Biochemist: The target is CchlQ from Streptomyces: MYIEFIAAVGRCHTRLRGIAQAQDPAVDPDLAARAALDEAAVHEVRERFFIDASADVAGAGQAMFQQLRAVQRVVGTGATHTSPAFHDAYHPYLDMVWAYRVAVRGELKDRTFSPASFGWDAWDGRERCPVCREELTAGA

The starting minibinder is: SSKKAEEFSKKQIEKAKDSLKDFVKNVSDDPEEVDKYQKELYKVFKKFHKDVKKEVDDFSKEELDEIYFQFNQAINKIDTEYIKKLSKKKNQ

Folding the sequences together gives this model.
């Protein structure tokens, strides 16, 4: 169930990003974003995941799901995929996806997987995101 | 230029797949082999960022966002397959 859950989350995120990218005026973004969760069967896979998950993996999975819902809510407002609002939801989501991968590896006794191994400060991808990589902004 | 961004994206994904395919095909639970896979993932991301930096002036922010998204998606799929097979090995 661990792999099926992150796969469902990933499918849902891809649909959410596609809604934000298309900006189709005939589409209600809130209804479409809610439908993306149903189409990816995230709730059904999540329920089965929590039956079998260890405490650490369950916690990481819940955090990842909560960030997926944050992305869904932002897309539901009509935000584009390159907007600050979308990226403010996306980067915490990416962080939790990687944290989930780390939690699963921990159950396989692999504790070496960290952002530092990649030369990164965090999993969230913001330091290398072309949309968010503006000039260093002192005090904004 | 959108066609150029798509070609660049596909080429980068193909390079990453080539670098990782033997690791995913021949998954081992030996700690040294697990460490080698992690190091190869690092090299794949490092090369991707270096290649993007060379071409950054050729692409818009939206094109770069798409290039990064597609690359992360491809790596996530590869790593998901790796974890799945590693889990099976550890259960044998």
């Amino acid at each position: 169930m661990y792999i099926e859950f992150i796969a469902a989350v990933g499918r849902c995120h891809t649909r959410l990003r596609g809604i934000a990218q298309a900006q189709d005026p005939a589409v209600d973004p809130d209804l479409a974003a809610r439908a993306a969760l149903d189409e990816a069967a995230v709730h059904e896979v999540r329920e089965r995941f929590f039956i079998d998950a260890s405490a650490d993996v369950a916690g990481a999975g819940q955090a990842m799901f909560q960030q997926l819902r944050a992305v869904q809510r932002v897309v539901g407002t009509g935000a584009t995929h390159t907007s600050p609002a979308f990226h403010d939801a996306y980067h915490p989501y990416l962080d939790m996806v990687w944290a989930y991968r780390v939690a699963v590896r921990g159950e396989l006794k692999d504790r070496t997987f960290s952002p530092a191994s990649f030369g990164w400060d965090a999993w969230d991808g913001r330091e290398r995101c072309p949309v968010c990589r503006e000039e260093l902004t002192a005090g904004a | 230029s959108s066609k150029k961004a798509e070609e660049f994206s596909k080429k980068q994904i193909e390079k990453a797949k080539d670098s990782l395919k033997d690791f995913v095909k021949n998954v081992s639970d030996d700690p040294e082999e697990v460490d080698k896979y992690q190091k190869e993932l690092y090299k794949v991301f490092k090369k991707f960022h270096k290649d993007v930096k060379k071409e950054v002036d050729d692409f818009s922010k939206e094109e770069l966002d798409e290039i990064y998204f597609q690359f992360n998606q491809a790596i996530n799929k590869i790593d998901t397959e790796y974890i799945k097979k590693l889990s099976k090995k550890k259960n044998q």

Structural biologist: Every structure and effect on binding here comes from computation rather than experiment.

Biochemist: What do Leu64Ile, Tyr68Leu and Lys90Asn in binder helix 3 do?

Structural biologist: The design is predicted to bind more weakly. Ile64 and Leu68 still touch target Pro130, adding Val131 and Cys129 respectively, and Asn90 keeps the hydrogen bond to target Leu108's backbone. These contacts don't explain the loss.

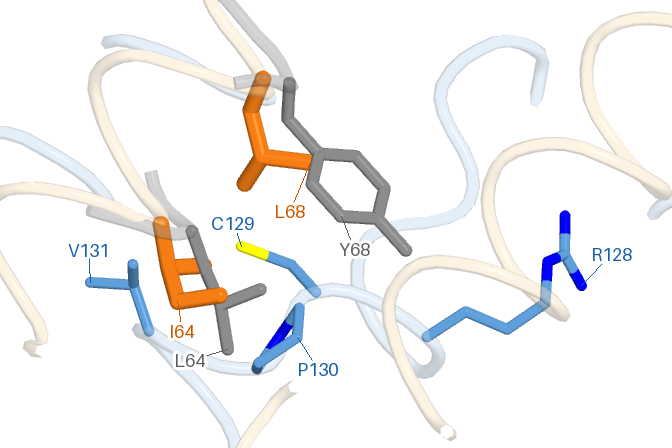
Leu64Ile and Tyr68Leu near target Pro130, with old side chains gray, new ones orange and target residues blue. In every panel, a dashed line is a polar contact in that particular model; the text follows the consensus of the predictions, so the two can differ.

Biochemist: And Lys61Glu, in the same helix?

Structural biologist: Predicted binding is weaker. Both side chains graze target Pro130 and Val131, but only lysine approaches Glu134, so the charge reversal may be unwelcome near that acid.

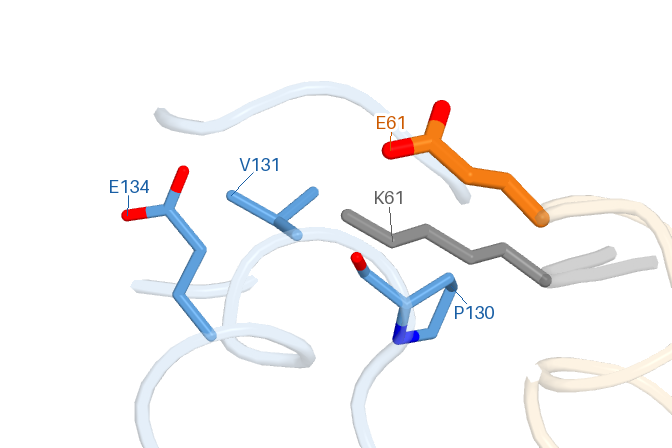
Lys61Glu near target Pro130, Val131 and Glu134.

Biochemist: What about Asn76Gln, further along helix 3?

Structural biologist: It is predicted to bind more tightly and becomes the current lead. Asparagine already touches target Arg101, with a backbone hydrogen bond. Glutamine adds another hydrogen bond there and reaches Trp98, plausibly thanks to its extra length. The pose also shifts, bringing binder helix 2 against target Arg105, Lys109 and Arg111.

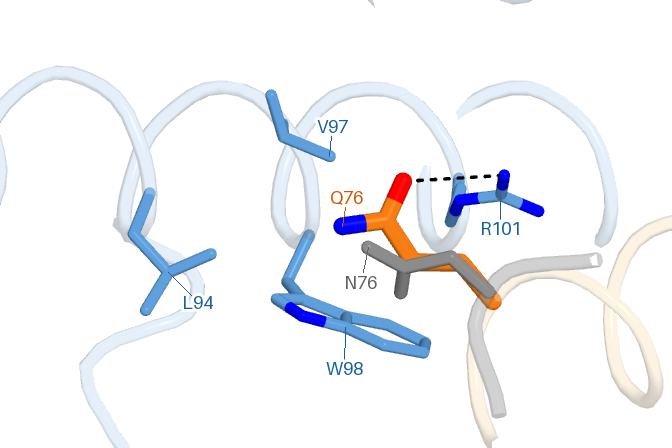
Asn76Gln beside target Trp98 and Arg101.

Biochemist: Next come Phe59Tyr in a binder loop, with Glu66Asp and Gln76Arg in helix 3.

Structural biologist: Together they weaken predicted binding. Position 59 makes no lasting contact, and Asp66 gains a salt bridge to target Arg17. Arg76, however, loses target Trp98 and puts positive charge beside Arg101, while the pose shifts and those helix 2 contacts disappear. Repulsion is a plausible cause, though not isolated.

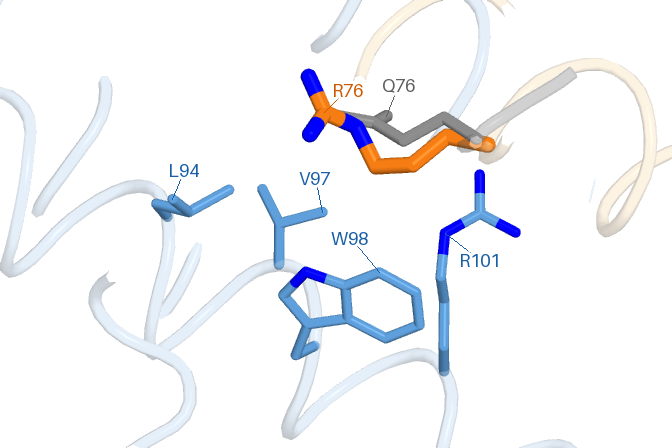
Gln76Arg beside target Trp98 and Arg101.

Biochemist: How does Glu66Val fare alone?

Structural biologist: The prediction is weaker binding. Glutamate only brushes target Gln21, and valine has no steady partner. Some helix 2 contacts vanish, but the cause is unclear.

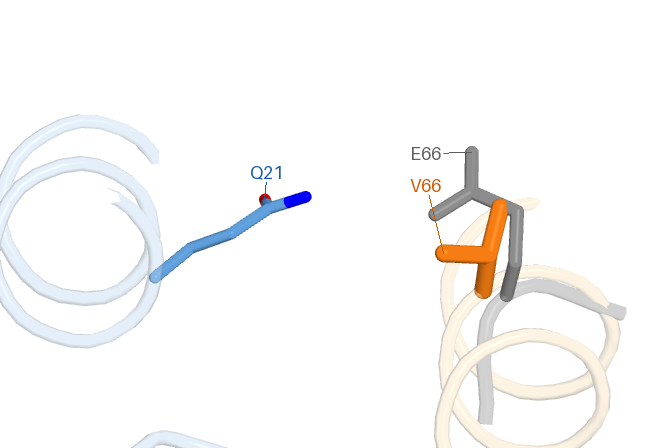
Glu66Val near target Gln21.

Biochemist: And Phe45Trp, in binder helix 2?

Structural biologist: Predicted binding is about the same. The larger ring trades target Trp98 for Trp120, one aromatic partner for another.

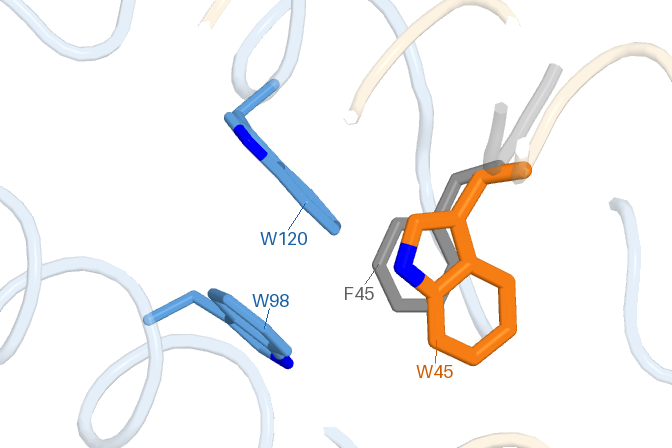
Phe45Trp with target Trp98 and Trp120.

Biochemist: What of Leu64Ile, Phe69Ile and Ile83Leu, all in helix 3?

Structural biologist: This variant is expected to bind more weakly. Ile64 keeps target Pro130, Ile69 exchanges His13 for Tyr90, and Leu83 loses Arg101 and Val104. All stay hydrophobic, so shape may matter, but no single edit can be blamed.

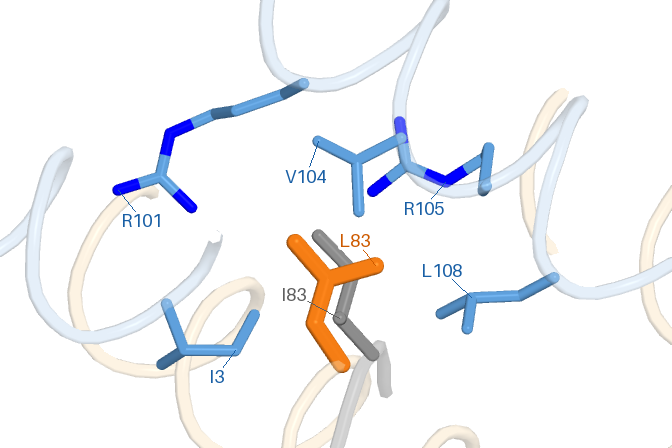
Ile83Leu among target Ile3, Arg101, Val104 and Arg105.

Biochemist: Now Asp29Asn in a binder loop, Lys53Arg in helix 2 and Gln73Glu in helix 3?

Structural biologist: They leave predicted binding much as it is. Lys53 sits near the like-charged target Arg133, whereas arginine forms a salt bridge with Glu135 and touches Leu136. Positions 29 and 73 still only skim target Lys109 and Thr14.

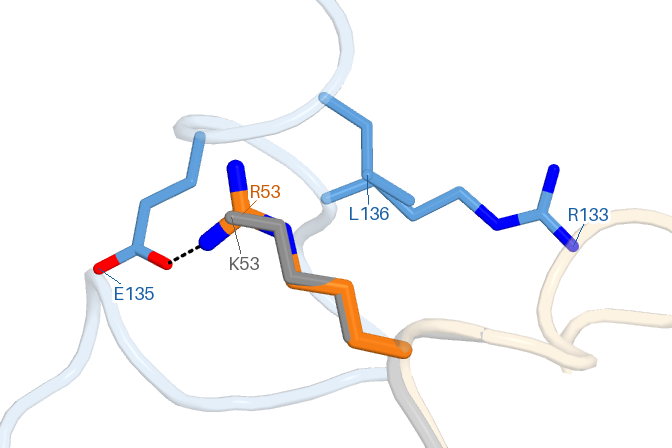
Lys53Arg near target Arg133, Glu135 and Leu136.

Biochemist: What happens with Gln38Val in helix 2, plus Ile75Lys and Thr80Gln in helix 3?

Structural biologist: The binder is predicted to bind far more weakly, and cannot be placed reliably. In the current lead, Gln38 and Thr80 hydrogen-bond to target Arg105 and Arg101 respectively, and Ile75 rests on Trp98. Valine's side chain cannot hydrogen-bond, and lysine brings positive charge toward an arginine-rich surface; either might contribute, as might Gln80's bulk.

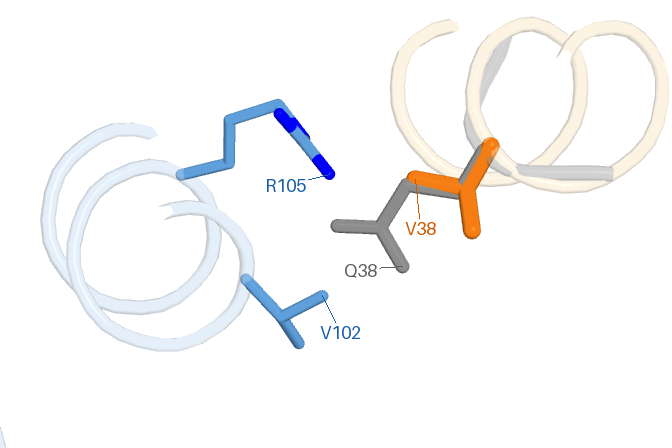
Gln38Val laid onto the earlier pose, near target Val102 and Arg105.

Biochemist: And Phe69Tyr, in helix 3?

Structural biologist: Little changes in predicted binding. The ring stays against target His13 and Arg17, and a new hydrogen bond to Thr14 brings no evident benefit.

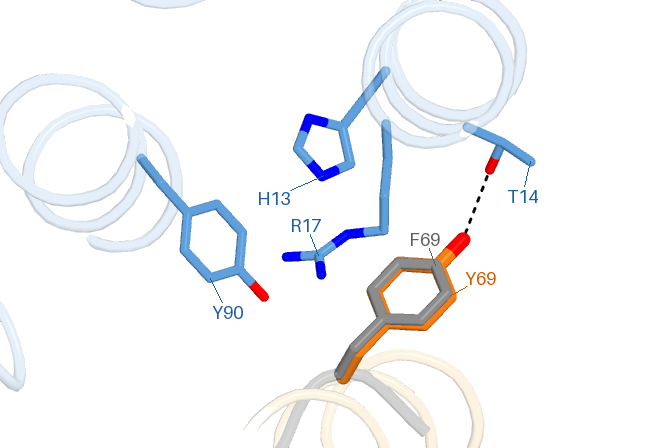
Phe69Tyr with target His13, Thr14 and Arg17.

Biochemist: What about Phe69Trp?

Structural biologist: It is predicted to bind about as tightly as the current lead. Tryptophan keeps target Arg17 and swaps His13 for Thr14, suggesting room for various aromatic rings.

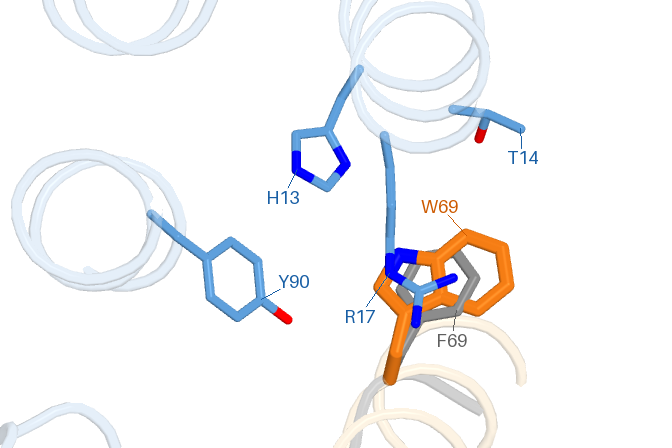
Phe69Trp with target His13, Thr14 and Arg17.

Biochemist: This round combines Tyr68Glu, Asn72Gln and Ile75Val in helix 3.

Structural biologist: Predicted binding tightens, making this the current lead. Tyr68 lies against target Tyr90, His91, Leu94, Trp123 and Pro130, while glutamate makes only glancing contacts. Gln72 still touches target Leu94 and hydrogen-bonds to Trp98, and Val75 stays on Trp98. Helix 2 picks up target Phe118 and Gly119, but the contacts neither clearly explain the gain nor single out an edit.

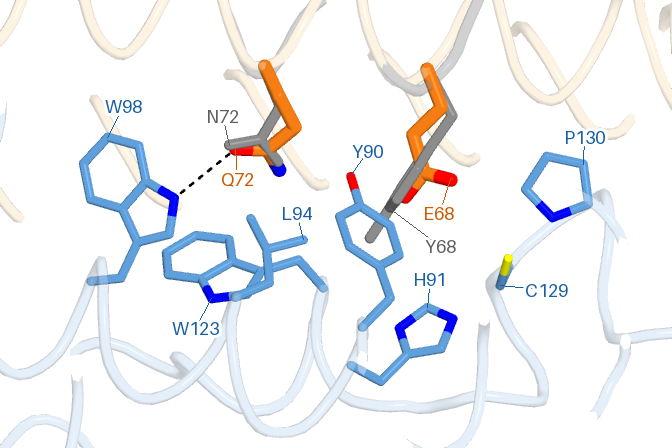
Tyr68Glu and Asn72Gln near target Tyr90, Leu94, Trp98 and Pro130.

Biochemist: How about Asp35Asn and Phe45Trp in helix 2, with Lys84Met in helix 3?

Structural biologist: The predicted effect is negligible. Asn35 keeps target Phe113 and Met84 keeps Ile3, while Trp45 retains Trp123 but gives up Trp98.

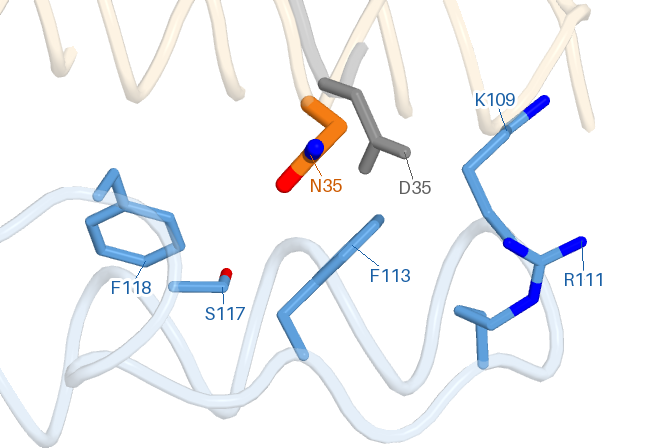
Asp35Asn near target Phe113.

Biochemist: And Asp35Glu, Gln38Glu and His49Tyr, all in helix 2?

Structural biologist: Predicted binding holds level. Glu35 leaves target Phe113 for Phe118 and a salt bridge with Arg111, and Glu38 turns the Arg105 hydrogen bond into a salt bridge. Tyr49 settles against target Trp123, Arg128 and Pro130, where histidine makes little contact. The cost of stripping water from the charges may offset their pairing.

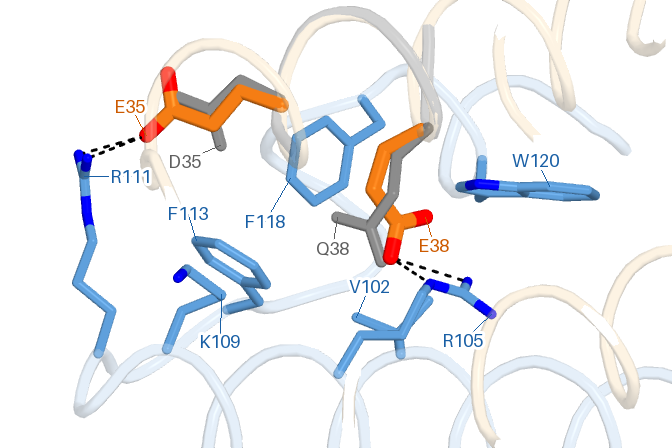
Asp35Glu and Gln38Glu near target Arg105, Arg111 and Phe118.

Biochemist: What does Asp58Asn do, at the end of helix 2?

Structural biologist: Essentially nothing to predicted binding. Neither side chain has a steady partner on the target.

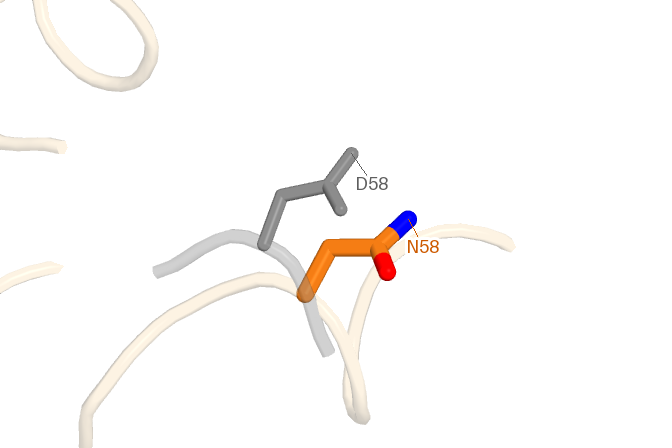
Asp58Asn, with no target residue close enough to draw.

Biochemist: And Val34Ile, early in that helix?

Structural biologist: Binding is expected to stay similar. Valine touches target Arg105 and Lys109; the bulkier isoleucine keeps only Lys109.

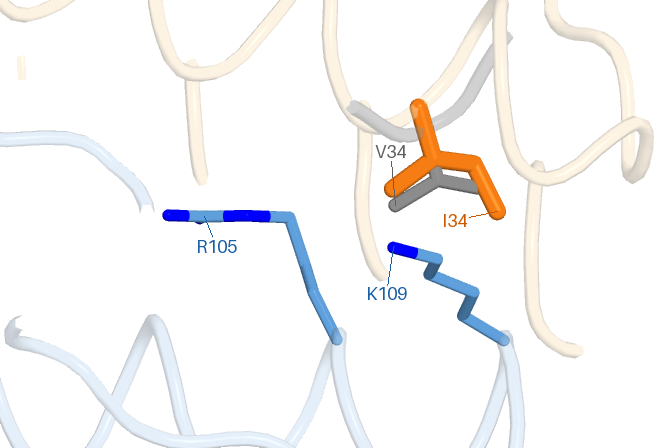
Val34Ile beside target Arg105 and Lys109.

Biochemist: What about Gln38Asn in helix 2, with Glu68Asp and Ile83Gln in helix 3?

Structural biologist: Predicted binding hardly moves, though the pose shifts. Asn38 loses target Phe118 but hydrogen-bonds to Asp110 as well as Arg105. Asp68 has no lasting contact, and Gln83 trades target Ile3, Arg101 and Val104 for Arg105. New helix 2 contacts with target Phe113 may compensate.

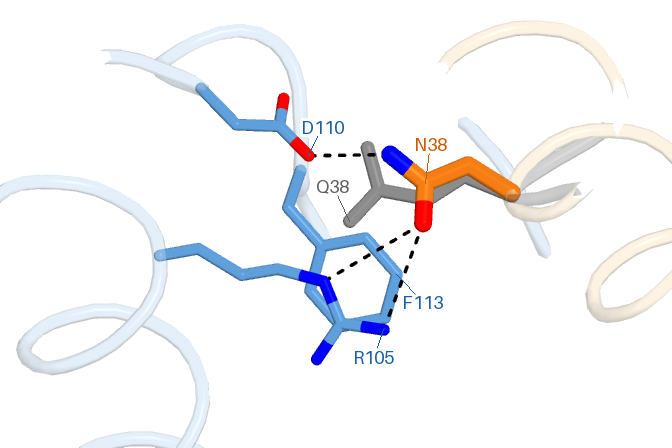
Gln38Asn near target Arg105, Asp110 and Phe113, with the old binder laid onto the new pose.

Biochemist: And Tyr42Gln, in helix 2?

Structural biologist: Again, predicted binding is comparable. Contact moves from target Gly119 to Ala122, so the ring seems dispensable.

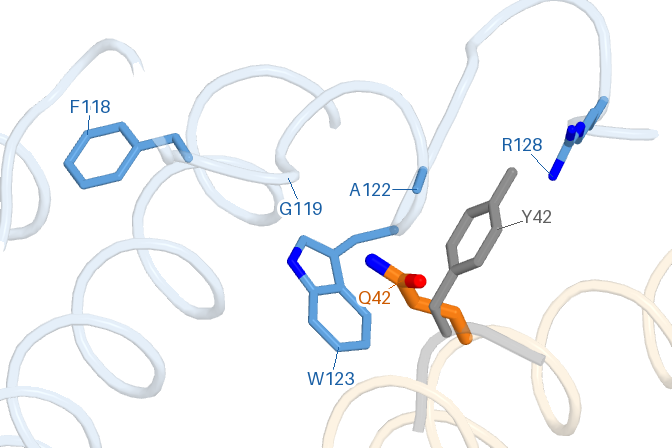
Tyr42Gln near target Gly119 and Ala122.

Biochemist: Which design comes out best overall?

Structural biologist: The one carrying Tyr68Glu, Asn72Gln, Ile75Val and Asn76Gln, which is predicted to bind more tightly than the start: SSKKAEEFSKKQIEKAKDSLKDFVKNVSDDPEEVDKYQKELYKVFKKFHKDVKKEVDDFSKEELDEIEFQFQQAVQKIDTEYIKKLSKKKNQ

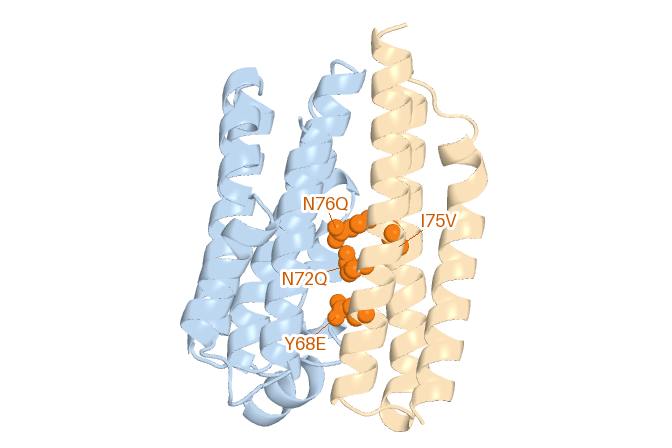
The final complex, target pale blue and binder pale orange, with changed side chains as orange spheres.

Biochemist: So what does this target want from a binder?

Structural biologist: The predictions favor polar and acidic groups facing target Arg101 and Arg105, with close packing around neighboring Trp98. On the binder, that means glutamine at 76, the only gain traced to one edit, alongside Gln72, a small hydrophobic residue at 75, Asp79's salt bridges and Thr80's hydrogen bond. At 38, glutamine, glutamate and asparagine all engage target Arg105.

Further out, binder Asp65 pairs with target Arg17, Leu64 covers Pro130, and Ile83 and Leu86 reach Ile3 and Leu108 respectively, although 83 can be polar in a shifted pose. Aromatic rings suit binder positions 45 and 69, with no predicted gain from enlarging them, and 68 needs no ring.

The predictions argue against Lys61Glu and Glu66Val. With less certainty, since these come in combinations, they disfavor Leu64Ile and positive charge at 75 or 76. Above all, avoid combining Gln38Val, Ile75Lys and Thr80Gln, which alters the partners of target Arg105, Trp98 and Arg101 at once.